The starting design is an 85-residue minibinder that lays its first helix across a VOC family protein from Phaeobacter, while its last strand pairs with the edge of a target sheet.

Target sequence: MKNLRNLCLGIAMVTTSAAGLQAETKLPNMAVELVTLHTDNYSEMLVFYRDVLKLEVAFEQGEFANFVSTPTNLGLVSRSGMLETLGDSGFDGTRTGSGVGLGFYFDTDAQVDEAYAEIVDRGARVVSEPTKMPWGEYIGFFSDPDGNVHEFVSREKH

Starting design: MSKESLYLLILLALAPVLTRYTRAARARARRGDDDDDDDEEYEEEMRARLGADVDLDYDPRNGVIYIYVRMPDGEEYEIAVRVGR

Structure prediction before any mutation:
């Protein structure tokens, strides 16, 4: 089907057409608009982000979901779907352990404490309970079902 | 290439603009506002990203967005995505 080649070019054009300047950077004017988590555990991961973290799902189709997030969208897709689609061996095989860290920011330490307690009650795995870090930030660490370690971070100054 | 794979590629390309569209369309439906003039700006952005013609239709009763894509070679596709609740 010729449409896939045109579609892949269109996807590439979308990523490169954001570029405006060529003299000053390797990839002018690029931005991270989407971070997509690739998972072997799509159903468990979807439940985690939708039901444990209570992120708003914008849309789903097959084993792809996109969550509402600003400034950058968060997506979730099965590794098997990516392997079938792209054929790249990077999607073949098993992953374990943390591969990405997301930071979720709150205005106050109390909000971090409350949110952290709520997600742990809903099933998030504790990595480090909220506490003041040596550099001054108030942070709690938790993991998703794939073992990625994420943070709830307070913006509150101390 | 399977239909599922093609749809995945299209949705990966469109995800940020589709997310903005889903939020606008849901907000409009919750207010009872039937003004869909804004759909054209999302469609134009999607057309630019894909290099193909794109039309959007949101059915709030079903919670589904239909994405109609017409490729330059004349092939036509309908992608249905469920809007989050």
């Amino acid at each position: 089907m010729k449409n896939l080649r045109n579609l892949c070019l269109g996807i590439a054009m979308v990523t490169t057409s954001a570029a405006g300047l060529q003299a000053e950077t390797k990839l002018p004017n690029m931005a991270v608009e989407l971070v997509t988590l690739h998972t072997d555990n799509y159903s468990e991961m979807l439940v985690f982000y939708r039901d444990v973290l209570k992120l708003e799902v914008a849309f789903e189709q097959g084993e792809f979901a996109n969550f509402v997030s600003t400034p950058t969208n968060l997506g979730l897709v099965s590794r098997s779907g990516m392997l079938e689609t792209l054929g790249d061996s990077g999607f073949d095989g098993t992953r374990t352990g943390s591969g990405v860290g997301l930071g979720f920011y709150f205005d106050t330490d109390a909000q971090v404490d409350e949110a952290y307690a709520e997600i742990v009650d809903r099933g998030a795995r504790v990595v480090s309970e909220p506490t003041k870090m040596p550099w001054g930030e108030y942070i709690g660490f938790f993991s998703d079902p794939d073992g990625n370690v994420h943070e709830f971070v307070s913006r509150e100054k101390h | 290439m399977s239909k599922e794979s093609l749809y995945l590629l299209i949705l990966l390309a469109l995800a940020p603009v589709l997310t903005r569209y889903t939020r606008a369309a849901r907000a409009r439906a919750r207010r009872g506002d039937d003004d869909d003039d804004d759909d054209e700006e999302y469609e134009e952005e999607m057309r630019a990203r894909l290099g193909a013609d794109v039309d959007l239709d949101y059915d709030p009763r079903n919670g589904v967005i239909y994405i109609y894509v017409r490729m330059p070679d004349g092939e036509e596709y309908e992608i249905a995505v469920r809007v989050g609740r």

Leucines on the binder's first helix meet target Phe59, Phe64 and nearby helices, and binder Arg26 and Arg49 form salt bridges with target Glu56 and Glu33. Every structure and binding effect here is computed, with a model scoring each interface, and none is measured. Each mutant is compared with the parent, the best design so far, and all swaps are in the binder.

## Mutant 1

Q: What do L9K and L18Q do? Leu9 rests on target Ile11 and Thr85, and Leu18 on target Phe59.

A: The mutant is predicted to bind more weakly. Lys9 shifts to target Leu7 and Cys8, keeping Thr85, and Gln18 stays on target Phe59. Polar side chains probably suit these greasy surfaces less well, though either swap could be responsible.

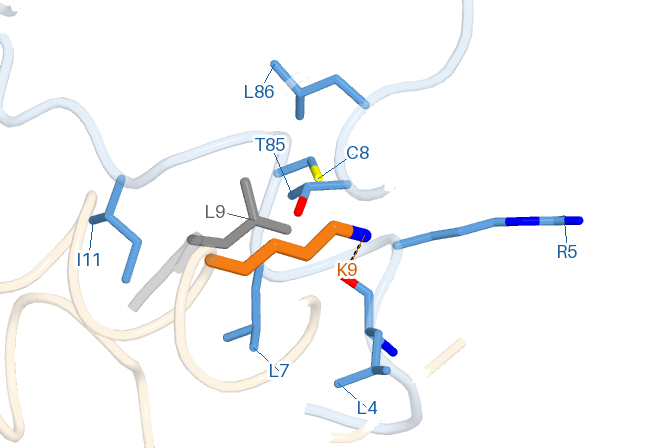
L9K near target Leu7, Cys8, Ile11 and Thr85, with the old side chain gray, the new one orange and target residues blue. Dashes in these pictures mark polar contacts in a single prediction; only those that persist from model to model count as bonds in the text.

## Mutant 2

Q: How does L18A fare with D73E? Leu18 lies on target Phe59, while loop residue Asp73 only grazes target Asn3.

A: It is inferior by the score. Ala18 still reaches target Phe59, and Glu73 makes no lasting contact. The likelier cause is that alanine covers less of the aromatic ring.

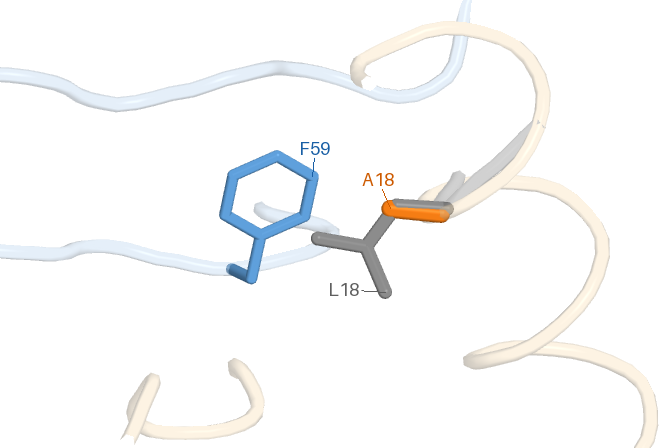
L18A beside target Phe59.

## Mutant 3

Q: What about L11I and M71F? Leu11 sits against target Gln61 and Phe64, and Met71, on the second strand, against target Asn3.

A: Predicted binding weakens. Ile11 trades target Gln61 for Phe59, and Phe71 moves to target Leu7. Isoleucine branches closer to the backbone than leucine and may fit this spot less well.

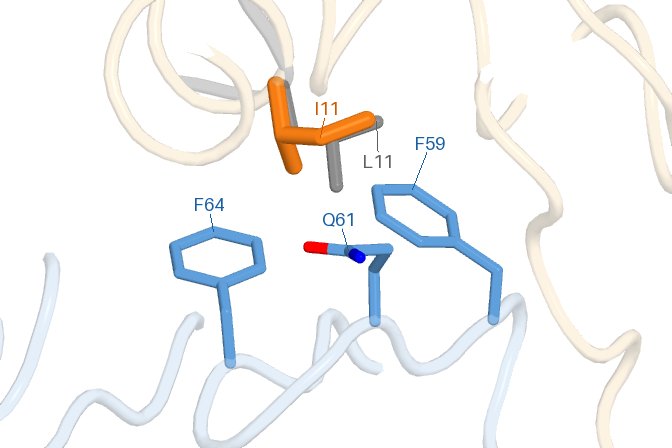
L11I with target Phe59, Gln61 and Phe64.

## Mutant 4

Q: What follows from R26M and D73A? Arg26 forms a salt bridge with target Glu56, and Asp73 brushes target Asn3.

A: The score hardly moves. Neither new residue holds a steady contact, so this salt bridge seems dispensable.

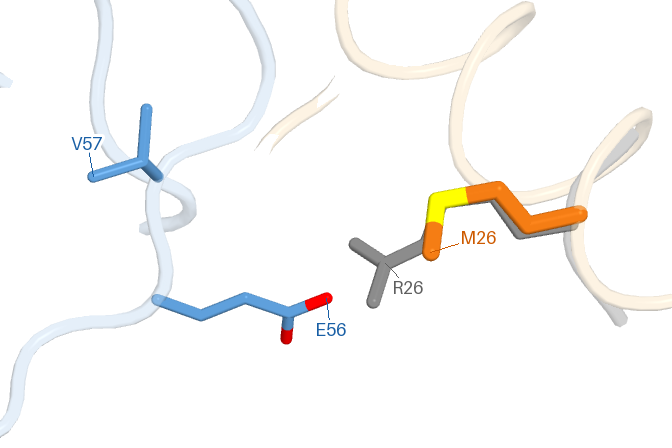
R26M near target Glu56 and Val57.

## Mutant 5

Q: And R26K with M71F, replacing the partners of target Glu56 and Asn3, respectively?

A: The mutant is level with the parent by the score. Lys26 preserves the charge and the bridge, and Phe71 leans on target Leu7. Since M71F appears tolerated, L11I probably explains mutant 3.

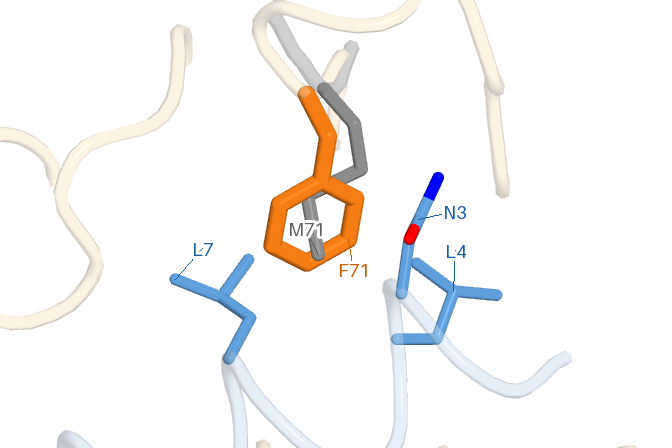
M71F near target Asn3, Leu4 and Leu7.

## Mutant 6

Q: What happens with M1F and L11R? Met1 touches target Leu4, and Leu11 contacts target Gln61 and Phe64.

A: This mutant is predicted to bind far more weakly. Phe1 just skims target Thr85, while Arg11 keeps leucine's partners. Placing a charge against target Phe64 may be costly, but M1F could also contribute.

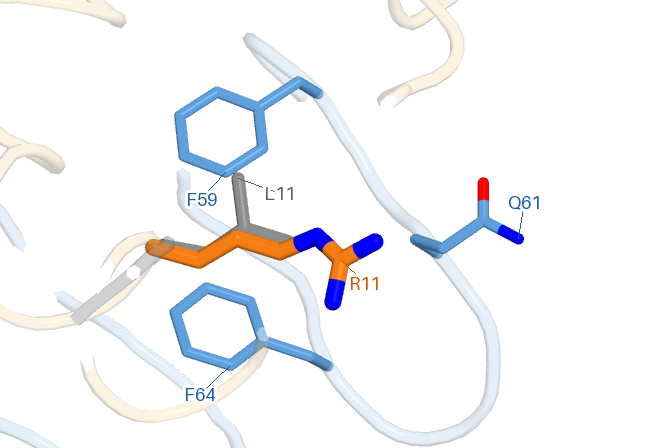
L11R with target Phe59, Gln61 and Phe64.

## Mutant 7

Q: How do L18Y and R23E fare? Leu18 covers target Phe59, and Arg23, further along the helix, lies against target Val68.

A: The pair is far inferior by the score. The model cannot place the binder reliably, so no contacts explain the drop. Tyrosine may be too bulky, or glutamate may be repelled by target Glu56.

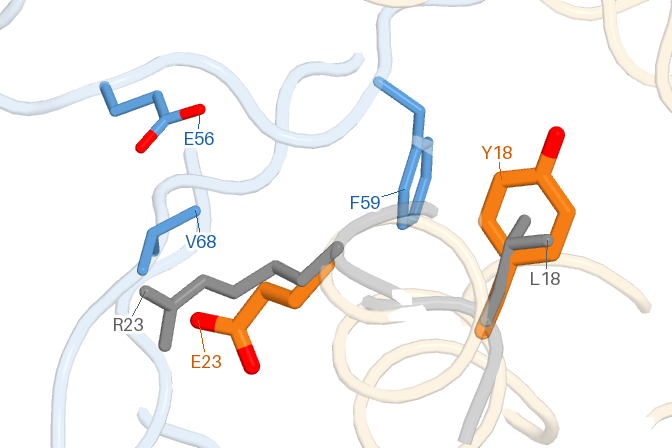
R23E and L18Y with target Glu56, Phe59 and Val68.

## Mutant 8

Q: What comes of L9V and M71Q? Leu9 meets target Ile11 and Thr85, and Met71 meets target Asn3.

A: Predicted binding is about the same. Val9 only grazes target Thr85 and Gln71 loses steady contact, while binder Ser2 gains a hydrogen bond to target Glu84. Neither original contact looks essential.

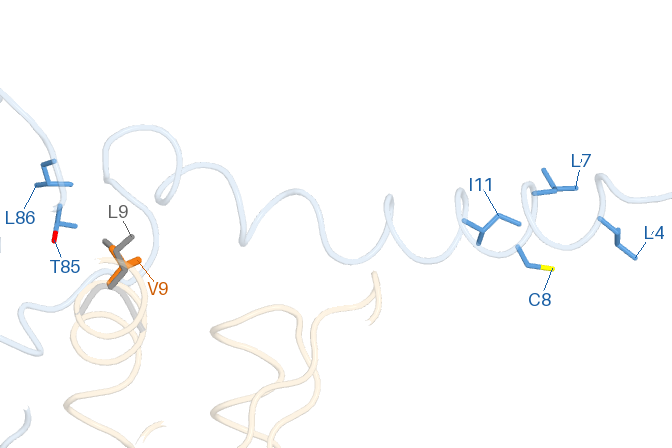
L9V near target Leu7, Ile11, Thr85 and Leu86.

## Mutant 9

Q: What is the effect of L11F and M71H? Leu11 nestles against target Gln61 and Phe64, and Met71 against target Asn3.

A: The model predicts much weaker binding. Phe11 adds target Phe59 to its partners, His71 has no stable contact, and binder Arg49 loses its bridge to target Glu33. Position 71 tolerates other swaps, so the larger ring at 11 probably disturbs the helix's seating.

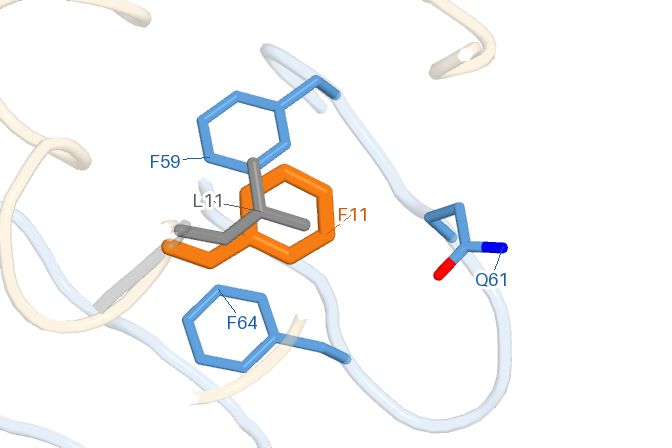
L11F among target Phe59, Gln61 and Phe64.

## Mutant 10

Q: What do M71D and G84H bring? Met71 touches target Asn3, and Gly84, in the tail, makes backbone hydrogen bonds with target Val57 and Ala58.

A: By the score, little changes. Asp71 scarcely reaches target Asn3, and His84 rests on target Val57 without those bonds. The new packing may offset their loss.

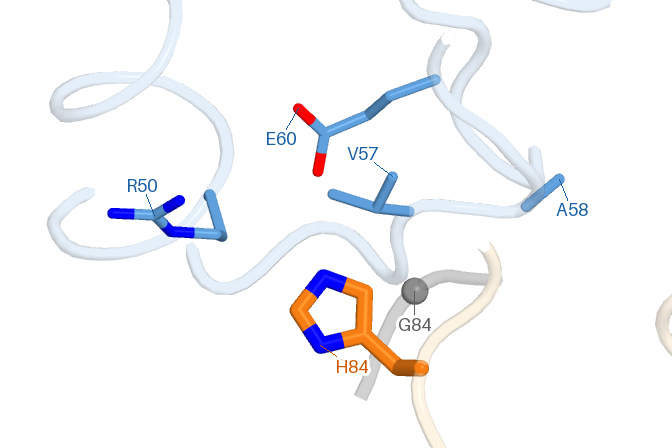
G84H near target Arg50, Val57, Ala58 and Glu60.

## Mutant 11

Q: How about T22V and G84P? Thr22 lies on target Phe59, and Gly84 bonds to the backbone of target Val57 and Ala58.

A: This mutant is predicted to bind more tightly and becomes the parent. Val22 settles on target Ala58, and Pro84 on target Val57. Valine replaces a hydroxyl with a methyl, plausibly suiting this nonpolar patch, and proline may stiffen the tail. Their separate contributions are unknown.

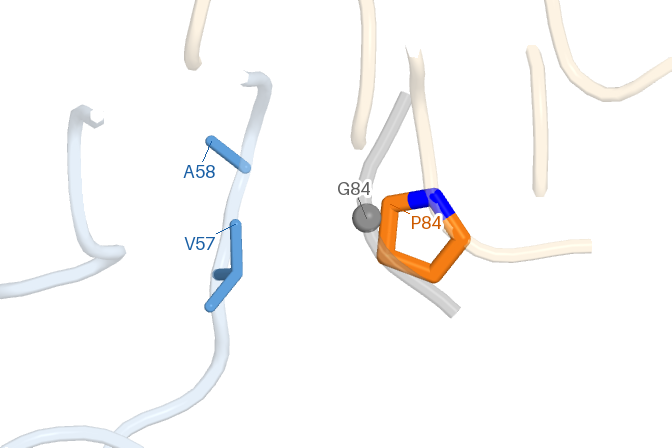
G84P beside target Val57 and Ala58.

## Mutant 12

Q: What do R23Q and V83A do? Arg23 contacts target Val68, and Val83, in the tail, contacts target Phe59.

A: The result is superior by the score, so both swaps are carried forward. Gln23 and Ala83 keep the same partners, binder Arg26 gains a hydrogen bond to the backbone of target Val57, and Pro84 loses its packing there. Shorter side chains may let the helix settle differently, though the contacts give no clear cause.

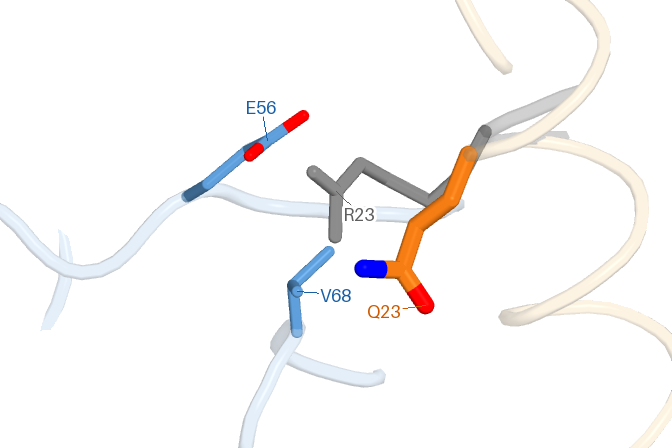
R23Q near target Glu56 and Val68.

## Mutant 13

Q: What follows from S5G and R82K? Ser5 touches and hydrogen-bonds to target Thr85, while Arg82 holds target Glu60 through a backbone bond and a salt bridge.

A: The mutant ties with the parent by the score. Gly5 barely reaches target Thr85, and Lys82 retains only the backbone bond. The lost side-chain interactions apparently add little.

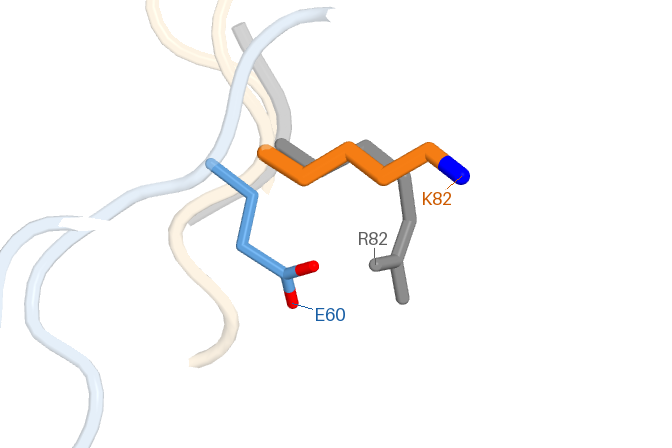
R82K beside target Glu60.

## Mutant 14

Q: And S5G with A83V? Ser5 bonds to target Thr85, and Ala83 sits on target Phe59.

A: No real change in binding is predicted. Gly5 skims target Thr85, Val83 skims target Ala58, and Pro84 regains target Val57. Restoring valine costs little here, hinting that R23Q matters more in mutant 12.

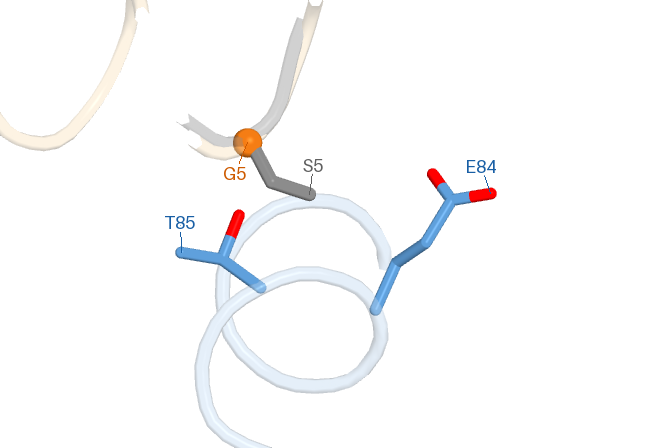
S5G near target Glu84 and Thr85.

## Mutant 15

Q: How does S5G fare with D57E? Ser5 pairs with target Thr85, while binder Asp57, on the first strand, has no steady target contact.

A: It scores much like the parent. Gly5 again grazes target Thr85, and Glu57 stays uninvolved. Binder Leu9 picks up target Leu86, which may compensate.

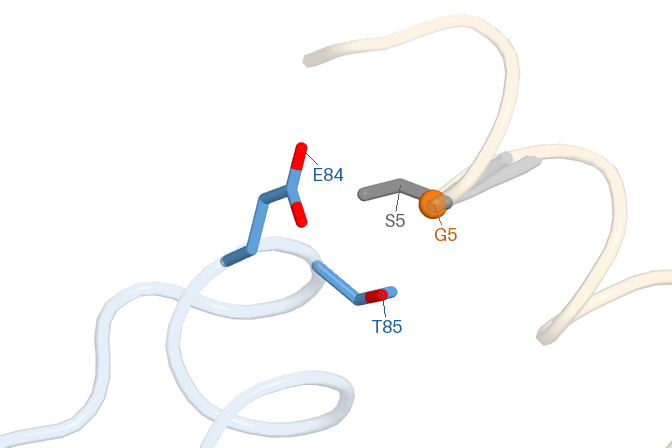
S5G with target Glu84 and Thr85.

## Mutant 16

Q: What about Y7I and D57E, where neither Tyr7 nor Asp57 steadily touches the target?

A: Predicted binding holds about steady. Ile7 brushes target Gln61, Glu57 remains apart, and binder Leu8 loses target Met82. Both swapped positions seem peripheral.

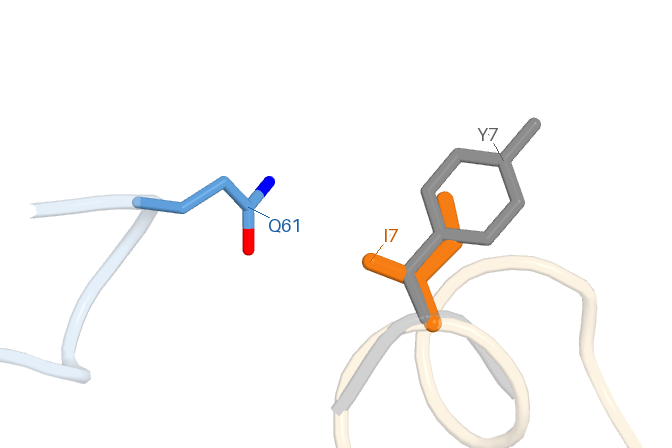
Y7I near target Gln61.

## Mutant 17

Q: What comes of D55L and V81L? Asp55 has no regular target partner, and Val81, on the last strand, meets target Phe59 and Gln61.

A: The mutant is predicted to bind more weakly. Leu81 keeps both partners and Leu55 gains none, so the contacts do not explain it. Valine may better suit the strand, or D55L may unsettle the binder's fold.

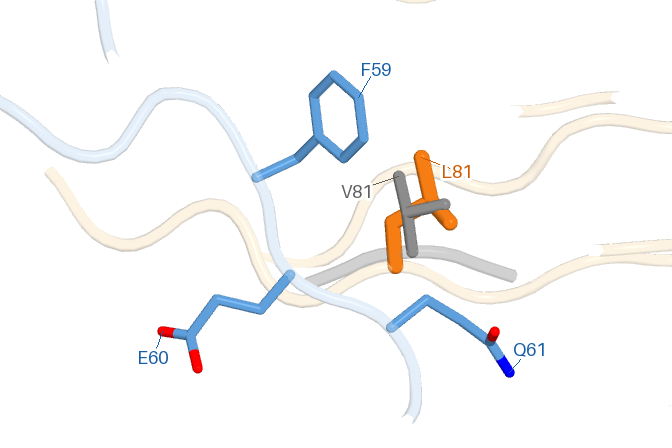
V81L with target Phe59, Glu60 and Gln61.

## Mutant 18

Q: What do D53E and D57E do to two first-strand aspartates without steady target contacts?

A: The score is essentially unchanged. Both glutamates keep the charge and stay clear of the target, which probably explains it.

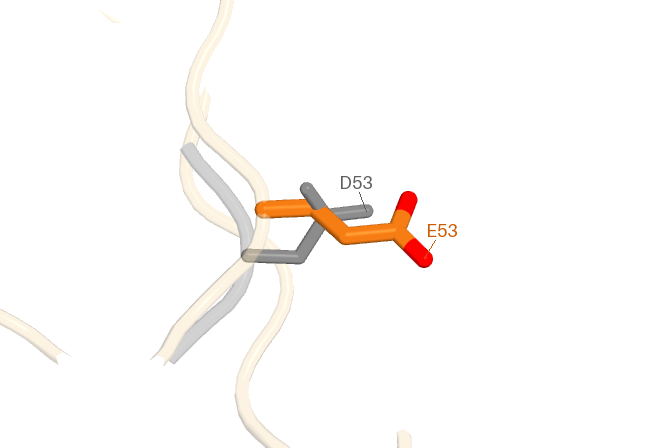
D53E, with no target residue close enough to draw.

## What this target wants

The best design is mutant 12, carrying T22V, R23Q, V83A and G84P. It is far superior to the start by the score, and its predicted interface is confident.

Final design: MSKESLYLLILLALAPVLTRYVQAARARARRGDDDDDDDEEYEEEMRARLGADVDLDYDPRNGVIYIYVRMPDGEEYEIAVRAPR

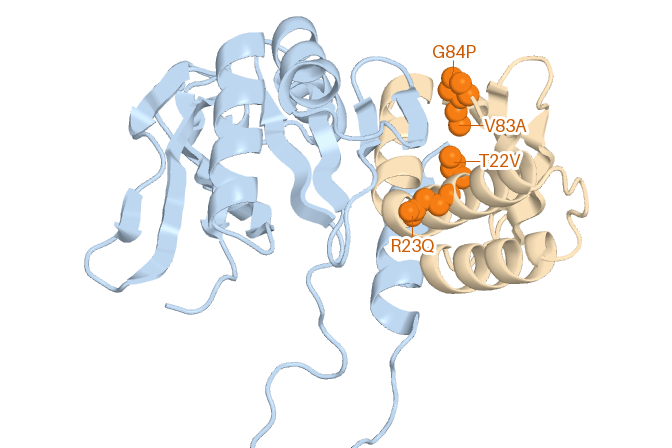
The final complex, with the target pale blue, the binder pale orange and the changed side chains as orange spheres.

The predictions favor a nonpolar helix face over target Phe59 and Phe64, with leucine at binder positions 11 and 18. Every mutant replacing either scores lower, although each includes a second swap. Binder Leu8, Leu12 and Thr19 also line the modelled interface but are untested.

Near target Ala58 and Val68, the favored combination is nonpolar Val22 and neutral Gln23, with Pro84 and a small side chain at 83 in the tail. Val81 and the backbone bond from position 82 to target Glu60 appear worth keeping. Positions 5, 26 and 71 look permissive.

The predictions argue against charge, extra bulk or branching near the backbone at 11, and against smaller, polar or aromatic replacements at 18. Glutamate at 23 and leucine at 81 are also suspect.